A nanobody against a Chloroflexota 3'-5' exonuclease

The surface covered by this nanobody lay across two parts of its target, a 3'-5' exonuclease from Chloroflexota. One was the amino-terminal tail with the helix that follows it. The other was a group of helices and loops from later in the chain, where prolines and aromatic rings sat among charged side chains.

The target sequence, which may be one domain of the enzyme, was: MTIPSTEPLKQNAIQTAARWIAEKPVYIDTETTGLDKTDEIVEISIVDFDGSLLYSSLVKPSKAIPAETSRIHGITNEMVASSQNWLVQWPTIRNYLYGRTIAAYNAPFDVRMMQQSHAAYKFPWRENFKVVDVLPLYSDYRGVWNPARGSMKYFKLEEAGASFQIALPNAHRSTADSLLTRAVLHAMAGQPY

The starting nanobody sequence was: QVQLVESGGGLVQPGGSLRLSCVASGFTSFTLSRTMWGWFRQAPGKEREGLSLISTYHGNVTSYSDSVKGRFTISRDNAKNTVYLQMNSLKPEDTAVYYCVASRYDDGGRKSYWGQGTQVTVSS

Predicted structure:
């Protein structure tokens, strides 16, 4: 049996993780009303490069949170009823993100949800953030190739954390995931978290 | 819609060379920058064999199977949306249908796209 070695991918992932950490990124994670093109953010957390919490808030969406979605992340319509909406919170959120490298696990999702949350209030998206994605980097680090399918295996954040024996943070949903994303990136680079 | 088309196969004598091309269409600039490319082959009655990979996600990282290392070279031309496989010192056991594959990630998960294949025959 012959397959291409994935060791070069792993070594590149280690080096890339170190480069991203040196940029002193912020780490974000969001919870949402759903996964579709009109869904909105209902929680966001921003963790600084050193693991300190910069921002964490529930967000009142312009539409109801479906019950099945609440079952997944534990955020209900009652929980967000008195929260400020996305438009009100955005100036503060932007101040934490502006000029920073932004890291996330499956980062295109979080960026799209910020864009869709802007669109819910007809607020233009004018940002040009530098965004790095830990999910495909971890995939390269693991190097699990399926030659029959011709695809690289991708892993859930929880699986990535477990592979490094990282203790799950005792924090809210998006804060816990932001901290775990940081820890996974640091672990790939052989750096403390 | 992503489509991959291989070309450059054919009949060649042992010790000869061929260059395979894989031309991609239907990519956006975003998805092109987040793609891993590979070359695979399948001989009659054999399992499909992964030969080479090139990742474009975070630079140009290449890898090769032991069976082709030193004889085959993967490369790409982003301007032409093309990945190549230069095959040197060909042997009869290299006879197979050669496939290119593109694997990419988006926020809905991974996707893999396969070409239809090109026949390579190495015979006296």
């Amino acid at each position: 049996m012959t397959i291409p070695s994935t060791e070069p991918l792993k070594q590149n992932a280690i080096q890339t993780a170190a480069r991203w950490i040196a940029e002193k990124p912020v780490y974000i994670d969001t919870e949402t009303t759903g996964l579709d093109k009109t869904d909105e953010i209902v929680e966001i957390s921003i963790v600084d490069f050193d693991g300190s919490l910069l921002y964490s808030s529930l967000v009142k969406p312009s539409k109801a949170i479906p019950a099945e979605t609440s079952r997944i992340h534990g955020i209900t319509n009652e929980m967000v009823a008195s929260s400020q909406n996305w438009l009100v919170q955005w100036p503060t959120i932007r101040n934490y993100l502006y000029g920073r490298t932004i890291a996330a696990y499956n980062a295109p999702f979080d960026v799209r949800m910020m864009q869709q949350s802007h669109a819910a209030y007809k607020f233009p998206w004018r940002e040009n953030f530098k965004v790095v994605d830990v999910l495909p980097l971890y995939s390269d680090y693991r190097g699990v190739w399926n030659p029959a399918r011709g695809s690289m295996k991708y892993f859930k954040l929880e699986e990535a954390g477990a592979s490094f024996q990282i203790a799950l943070p005792n924090a809210h949903r998006s804060t816990a995931d932001s901290l775990l994303t940081r820890a996974v990136l640091h672990a790939m680079a052989g750096q403390p978290y | 819609q992503v489509q991959l088309v291989e070309s450059g196969g054919g009949l060649v004598q042992p010790g000869g060379s061929l260059r395979l091309s894989c031309v991609a269409s239907g990519f956006t600039s975003f998805t092109l920058s987040r793609t891993m490319w590979g070359w695979f082959r399948q001989a009659p009655g054999k399992e499909r064999e992964g030969l080479s990979l090139i990742s474009t996600y975070h630079g140009n990282v290449t890898s090769y199977s032991d069976s082709v290392k030193g004889r085959f070279t993967i490369s790409r031309d982003n301007a032409k949306n093309t990945v190549y496989l230069q095959m040197n010192s060909l042997k009869p056991e290299d006879t197979a249908v050669y496939y290119c594959v593109a694997s990419r990630y988006d926020d809905g998960g991974r996707k893999s796209y396969w070409g239809q294949g090109t026949q390579v025959t190495v015979s006296s």

Residues were numbered sequentially along each chain, without an antibody numbering scheme. Of the nanobody's three binding loops, CDR2 met the target's helical residues Pro8, Leu9 and Asn12, while CDR1, CDR3 and part of the framework met the target loop running from Trp145 to Tyr154. Nothing was measured in a laboratory: every structure was modelled, and every effect was judged from the computed interface. Each mutant was compared with its parent, the best design up to that point.

The first mutant combined Val61Leu in CDR2 with Asp107Glu in CDR3. Val61 had rested against the target's Pro8, Leu9 and Asn12, while Asp107 had touched target Phe109 and formed a salt bridge with target Arg112. The pair came out far behind in the prediction, and the nanobody could not be placed reliably on the target. Each mutation added only one carbon, which suggested that at least one site had little room to spare.

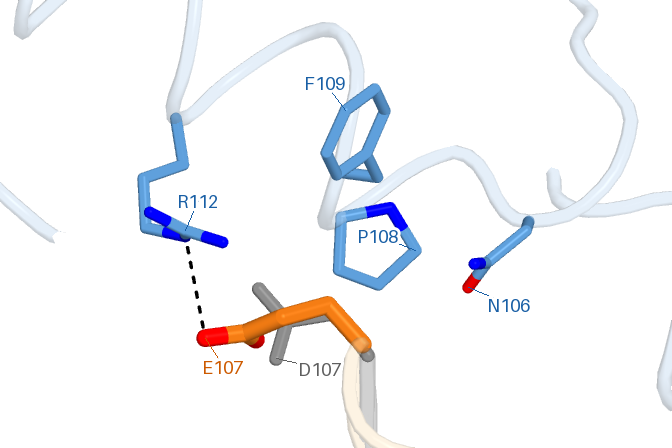
Asp107Glu is shown with target Asn106, Pro108, Phe109 and Arg112, with the old side chain in gray, the new one in orange and target residues in blue. Each close-up shows one of several predicted models, with close polar atoms joined by dashes; the text follows the consensus of the predictions, so the two can differ.

Asp107Lys was next paired with Arg110Phe, also in CDR3. Asp107 had supplied the salt bridge, and Arg110 had hydrogen-bonded to target Ser151 and leaned on Tyr154, close to the like charge of target Arg149. Predicted affinity was much lower, and no dependable complex emerged. A lysine facing target Arg112 would replace attraction with repulsion, a plausible cause, although this mutant did not separate the two mutations.

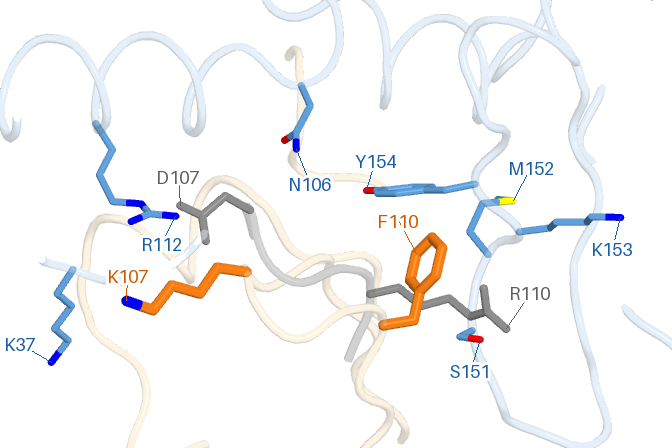
Arg110Phe and Asp107Lys are shown with target residues including Asn106, Arg112, Ser151 and Tyr154.

Phe30Ile changed a CDR1 residue that had only grazed target Pro108. The predicted effect was negative. Ile30 made no steady contact. Elsewhere, binder Tyr57 gained contacts with target Trp20 and Asp133, but binder Glu49 left target Thr2 and binder His58 lost its backbone hydrogen bond to target Asn12. The phenylalanine may have helped to position the loops, despite touching so little of the target.

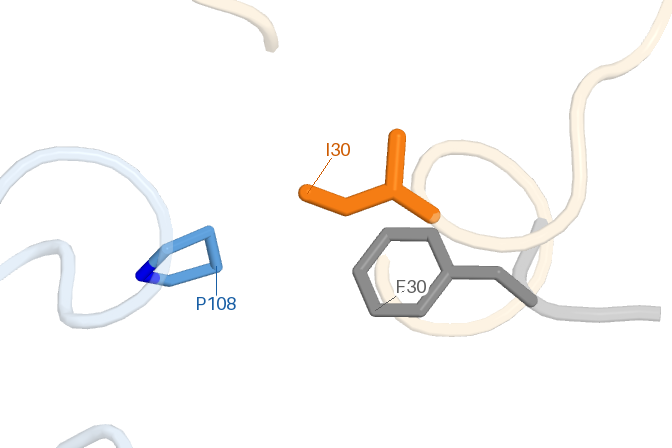
Phe30Ile is shown beside target Pro108.

Another CDR3 mutant carried Arg110Ile and Ser112Gln. Arg110 had contacted target Ser151 and Tyr154, whereas Ser112 had merely brushed target Arg149, Gly150 and Ser151. This mutant came out behind in the prediction. Its placement was too uncertain for contacts to be read, so either the loss of the arginine's interactions or the added bulk at position 112 could have been responsible.

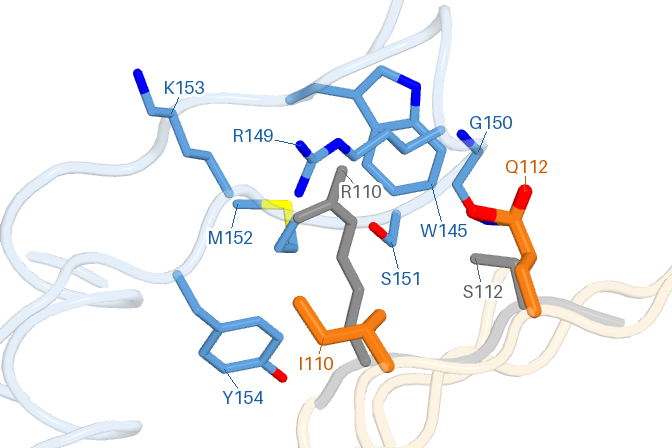
Arg110Ile and Ser112Gln are shown with target Trp145 and the stretch from Arg149 to Tyr154.

Thr62Trp in CDR2 was combined with Ser103Leu in CDR3. Thr62 had lain at the edge of target Pro8, and Ser103 had sat against target Ser151. The predicted effect was strongly negative, leaving no trustworthy arrangement of the two proteins. Both mutations replaced a small polar side chain with a larger hydrophobic one, so crowding at either site was possible.

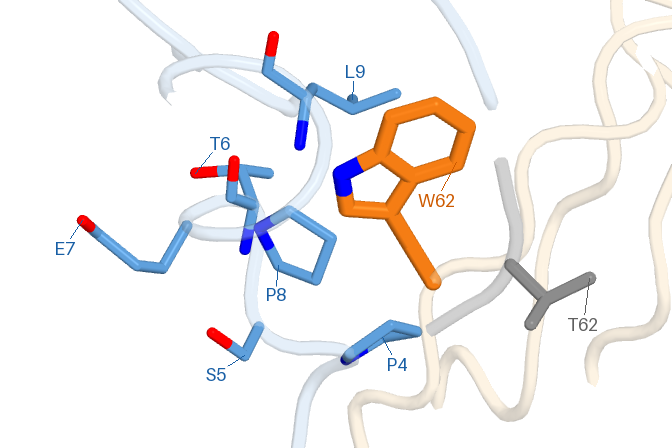
Thr62Trp is shown with target residues Pro4 to Leu9, with the mutant laid onto the parent's pose.

Ser112Asn altered only the serine that had skimmed target Arg149, Gly150 and Ser151. Predicted affinity was lower. No reliable structure was available to explain this, but a modest enlargement at this position was evidently enough to disturb the modelled complex.

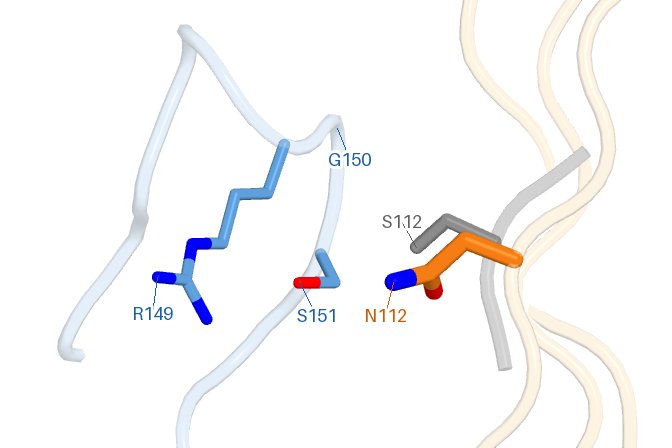
Ser112Asn is shown with target Arg149, Gly150 and Ser151.

Ser112Gly removed the side chain from the same lightly touching position. The mutant came out ahead in the prediction and became the parent. Gly112 formed a hydrogen bond between its own backbone and that of target Arg149. In the framework, Phe40 gained contacts with target Met1 and Ile3, and Glu47 bonded to the backbone of Met1, although a few contacts were lost, including that of binder Asp107 with target Phe109. Glycine probably let the two main chains approach in a way that serine and asparagine hindered.

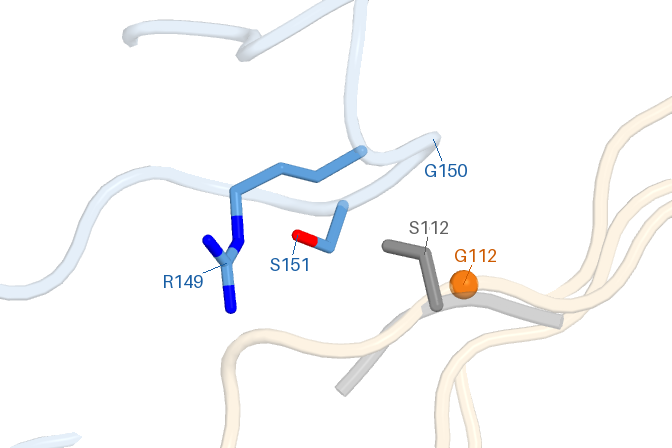
Ser112Gly is shown with target Arg149, Gly150 and Ser151.

On this parent, Leu53Ile in CDR2 was tried with Arg110Lys. Leu53 had touched target Pro4 and Trp145, while Arg110 had used its backbone to bond to target Arg149 and Ser151 and had lain against Tyr154. Predicted affinity was essentially unchanged, and the parent was kept. Ile53 touched target Pro4 and Leu9, Lys110 retained only the bond to Arg149, and binder Arg34 gained a salt bridge with target Asp133. Gains and losses from these conservative mutations may have cancelled.

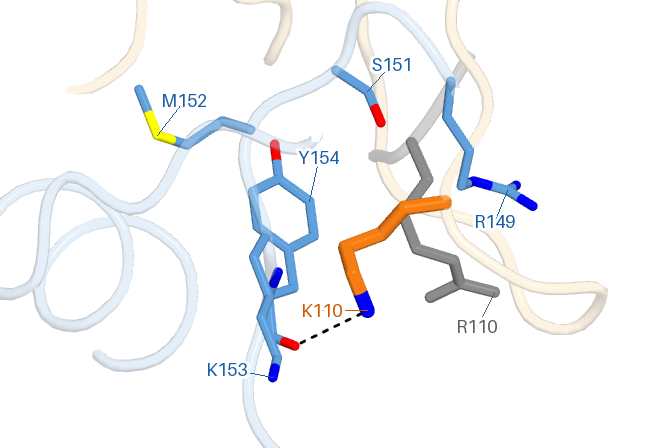
Arg110Lys is shown with target Arg149, Ser151, Met152, Lys153 and Tyr154.

Val61Trp replaced the valine that had nestled among target Pro8, Leu9 and Asn12. It came out far behind in the prediction, with no credible docked structure. Together with the earlier mutant containing Leu61, this suggested that the space against the helix suited valine but not a larger side chain.

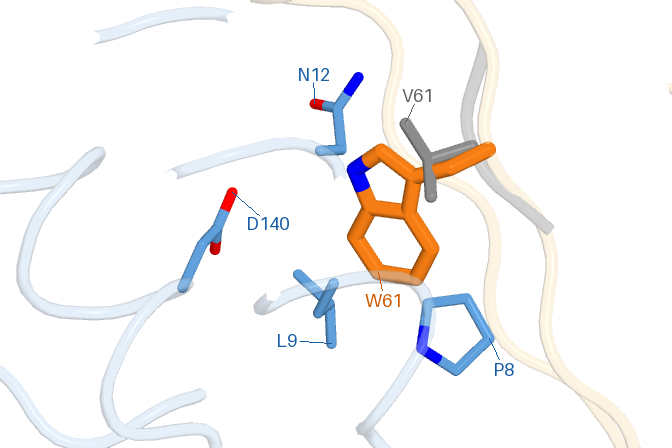
Val61Trp is shown with target Pro8, Leu9, Asn12 and Asp140.

Val101Asp changed a CDR3 residue that had lain against target Trp145 and Gly150. Predicted affinity was lower. Asp101 scarcely reached either residue, and a new hydrogen bond from binder Tyr105 to target Asp140 did not make up the difference. A carboxylate is costly to withdraw from water, and this largely nonpolar patch probably offered little in return.

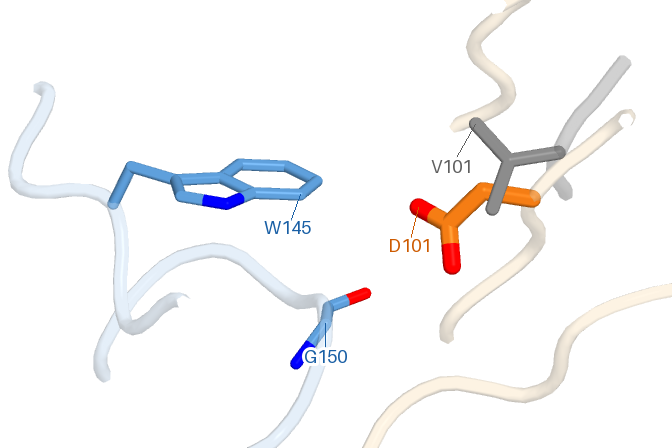
Val101Asp is shown beside target Trp145 and Gly150.

Met36Trp in CDR1 came together with His58Ile in CDR2. Met36 had contacted target Leu9 and Met152, and His58 had touched target Leu137 while bonding through its backbone to Asn12. The predicted effect was neutral, so neither mutation was kept. Trp36 met target Trp145 and Met152, and Ile58 met target Thr16 and Trp20. Both sites seemed to trade one set of neighbours for another with no net benefit.

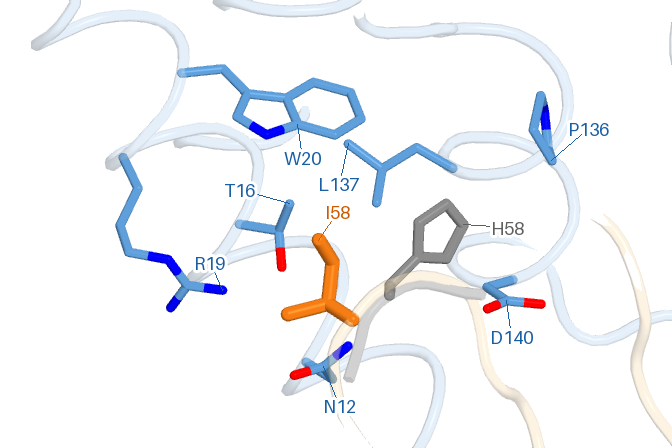
His58Ile is shown with target residues including Asn12, Thr16, Trp20 and Leu137.

His58Tyr was then combined with Arg110Phe. The histidine had contacted target Asn12 and Leu137, and the arginine target Arg149, Ser151 and Tyr154. Predicted affinity was higher, and both mutations passed into the new parent. Tyr58 lay against target Leu137 and Asp140. Phe110 settled among target Pro136, Ser139 and Tyr154, while binder Tyr105 gave up its own contact with Tyr154. Broad aromatic contacts and the removal of a positive charge near Arg149 may both have helped, but neither mutation could be credited alone. Because Phe110 was accepted here, Lys107 became the likelier cause of the earlier setback that included both, though the parents differed.

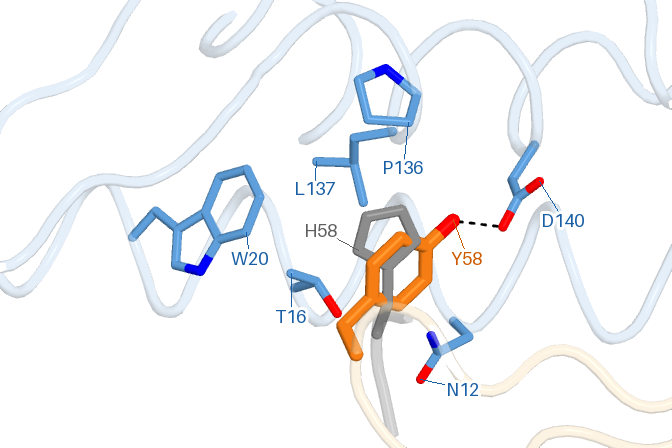
His58Tyr is shown with target residues including Asn12, Trp20, Leu137 and Asp140.

Lys111Tyr changed a CDR3 residue that had made only glancing contact with target Arg149. The mutant came out level in the prediction and was set aside. Tyr111 remained just as peripheral, although its neighbour Phe110 picked up target Lys153. This side chain apparently contributed little to the interface.

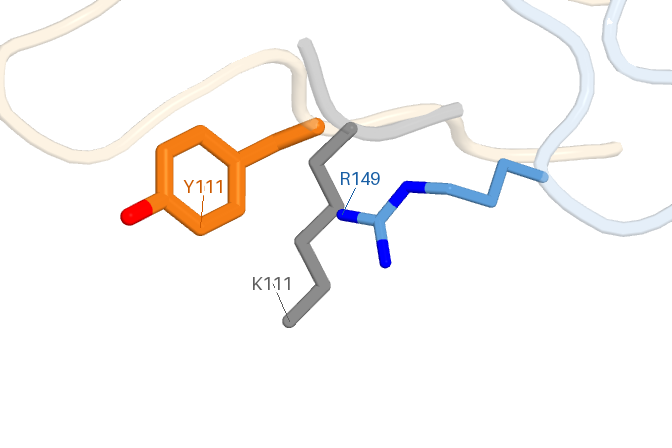
Lys111Tyr is shown beside target Arg149.

The next mutant joined Met36Gly to Gly112Asn. Met36 had touched target Leu9 and Met152, and Gly112 had paired with the backbone of target Arg149. The predicted effect was strongly negative. Gly36 had no lasting contact with the target. Asn112 touched Arg149 and hydrogen-bonded to target Ser151, but the backbone pairing was gone, as were framework contacts from Arg48 to target Thr2 and from Trp114 to target Met1. A gap at position 36 and crowding at position 112 could each have contributed.

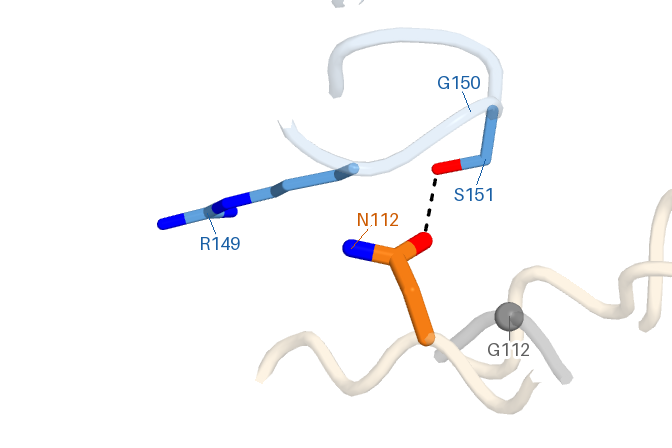
Gly112Asn is shown with target Arg149, Gly150 and Ser151.

Arg34Tyr in CDR1 was paired with Ser103Gln. Arg34 had no steady partner in this parent, and Ser103 had rested on target Ser151. The predicted effect was positive, and this mutant became the parent. Gln103 kept the contact with Ser151 and reached target Met152, hydrogen-bonding to its backbone. Binder Ser55 also gained a hydrogen bond to target Asp140, and binder Tyr57 a contact with target Asp133. Glutamine's amide could make a bond unavailable to the leucine tried earlier, which may explain the gain. Tyr34 made no consistent contact, but an indirect contribution could not be excluded.

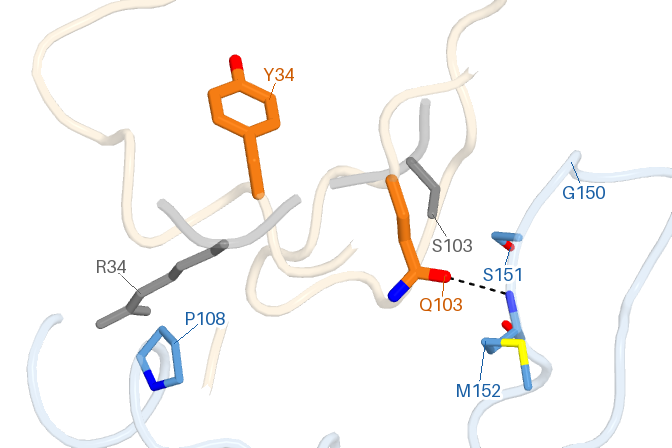
Ser103Gln and Arg34Tyr are shown with target Pro108, Gly150, Ser151 and Met152.

Lys111Tyr was tried again in this background, where the lysine had lightly touched target Arg149 and Ser151. Predicted affinity stayed about the same, and the parent was retained. The tyrosine brushed the same two residues, again consistent with a position at the rim of the interface.

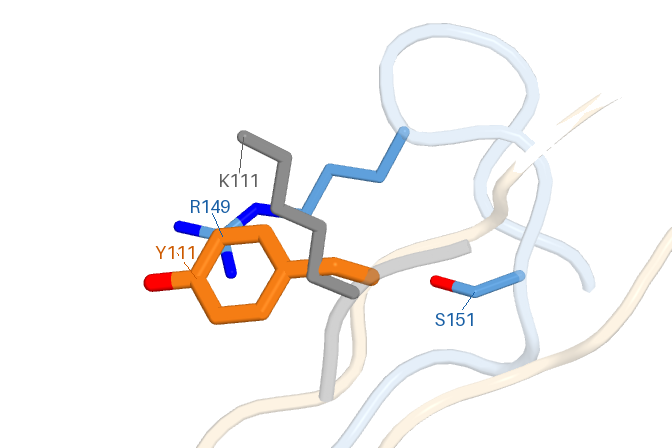
Lys111Tyr is shown with target Arg149 and Ser151.

Tyr57Trp in CDR2 was combined with Gly112Ile. Tyr57 had lain on target Asp133 and Pro136, and Gly112 had held its backbone bond to target Arg149. The mutant came out far behind in the prediction. Trp57 kept only Pro136, while Ile112 pressed against target Arg149 and Ser151 without the backbone bond. Binder Ser55 lost its hydrogen bond to target Asp140, and binder Tyr105 lost those to target Asn106 and Asp133. The result fitted a preference for glycine at position 112, although the tryptophan may have shared the blame.

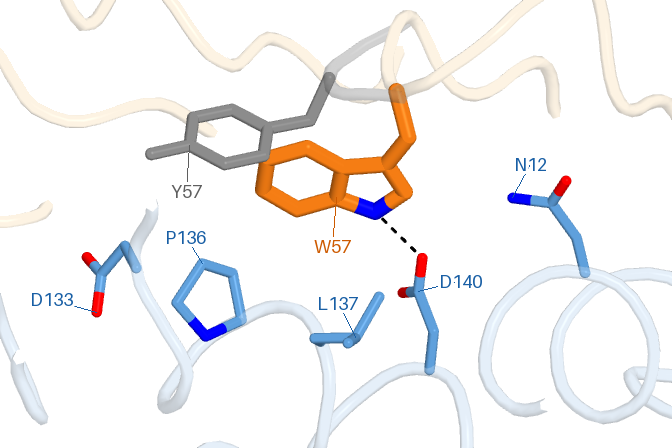
Tyr57Trp is shown with target Asn12, Asp133, Pro136, Leu137 and Asp140.

The best design overall carried Arg34Tyr, His58Tyr, Ser103Gln, Arg110Phe and Ser112Gly. It came out far ahead of the starting nanobody in the prediction, and its interface was modelled with confidence.

Its sequence was: QVQLVESGGGLVQPGGSLRLSCVASGFTSFTLSYTMWGWFRQAPGKEREGLSLISTYYGNVTSYSDSVKGRFTISRDNAKNTVYLQMNSLKPEDTAVYYCVAQRYDDGGFKGYWGQGTQVTVSS

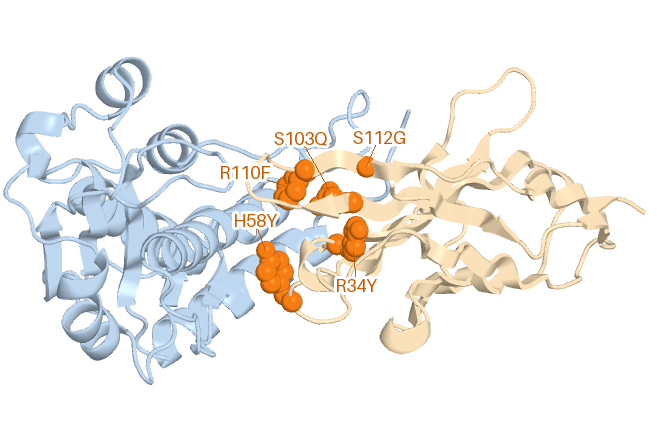
The whole final complex is shown with the target in pale blue, the binder in pale orange and the side chains that differ from the start as orange spheres.

Taken together, the predictions favored a binder whose CDR3 fitted closely along the target loop from Arg149 to Tyr154. The clearest preference was for glycine at binder position 112, paired with the backbone of target Arg149. Three further preferences rested on double mutants: glutamine at 103 to reach the backbone of target Met152, phenylalanine at 110 against target Pro136 and Tyr154, and tyrosine at 58 against target Trp20 and Leu137.

Around these, the favored design kept compact hydrophobic side chains at 61 and 101, a substantial one at 36, and Asp107 opposite target Arg112. Binder Tyr105 hydrogen-bonded to target Asn106 and Asp133, and the framework held the target's amino-terminal tail. The predictions argued against a side chain at 112, added bulk at 61, a negative charge at 101 and isoleucine in place of Phe30, and, less certainly, against replacing Asp107 or stripping the side chain from position 36.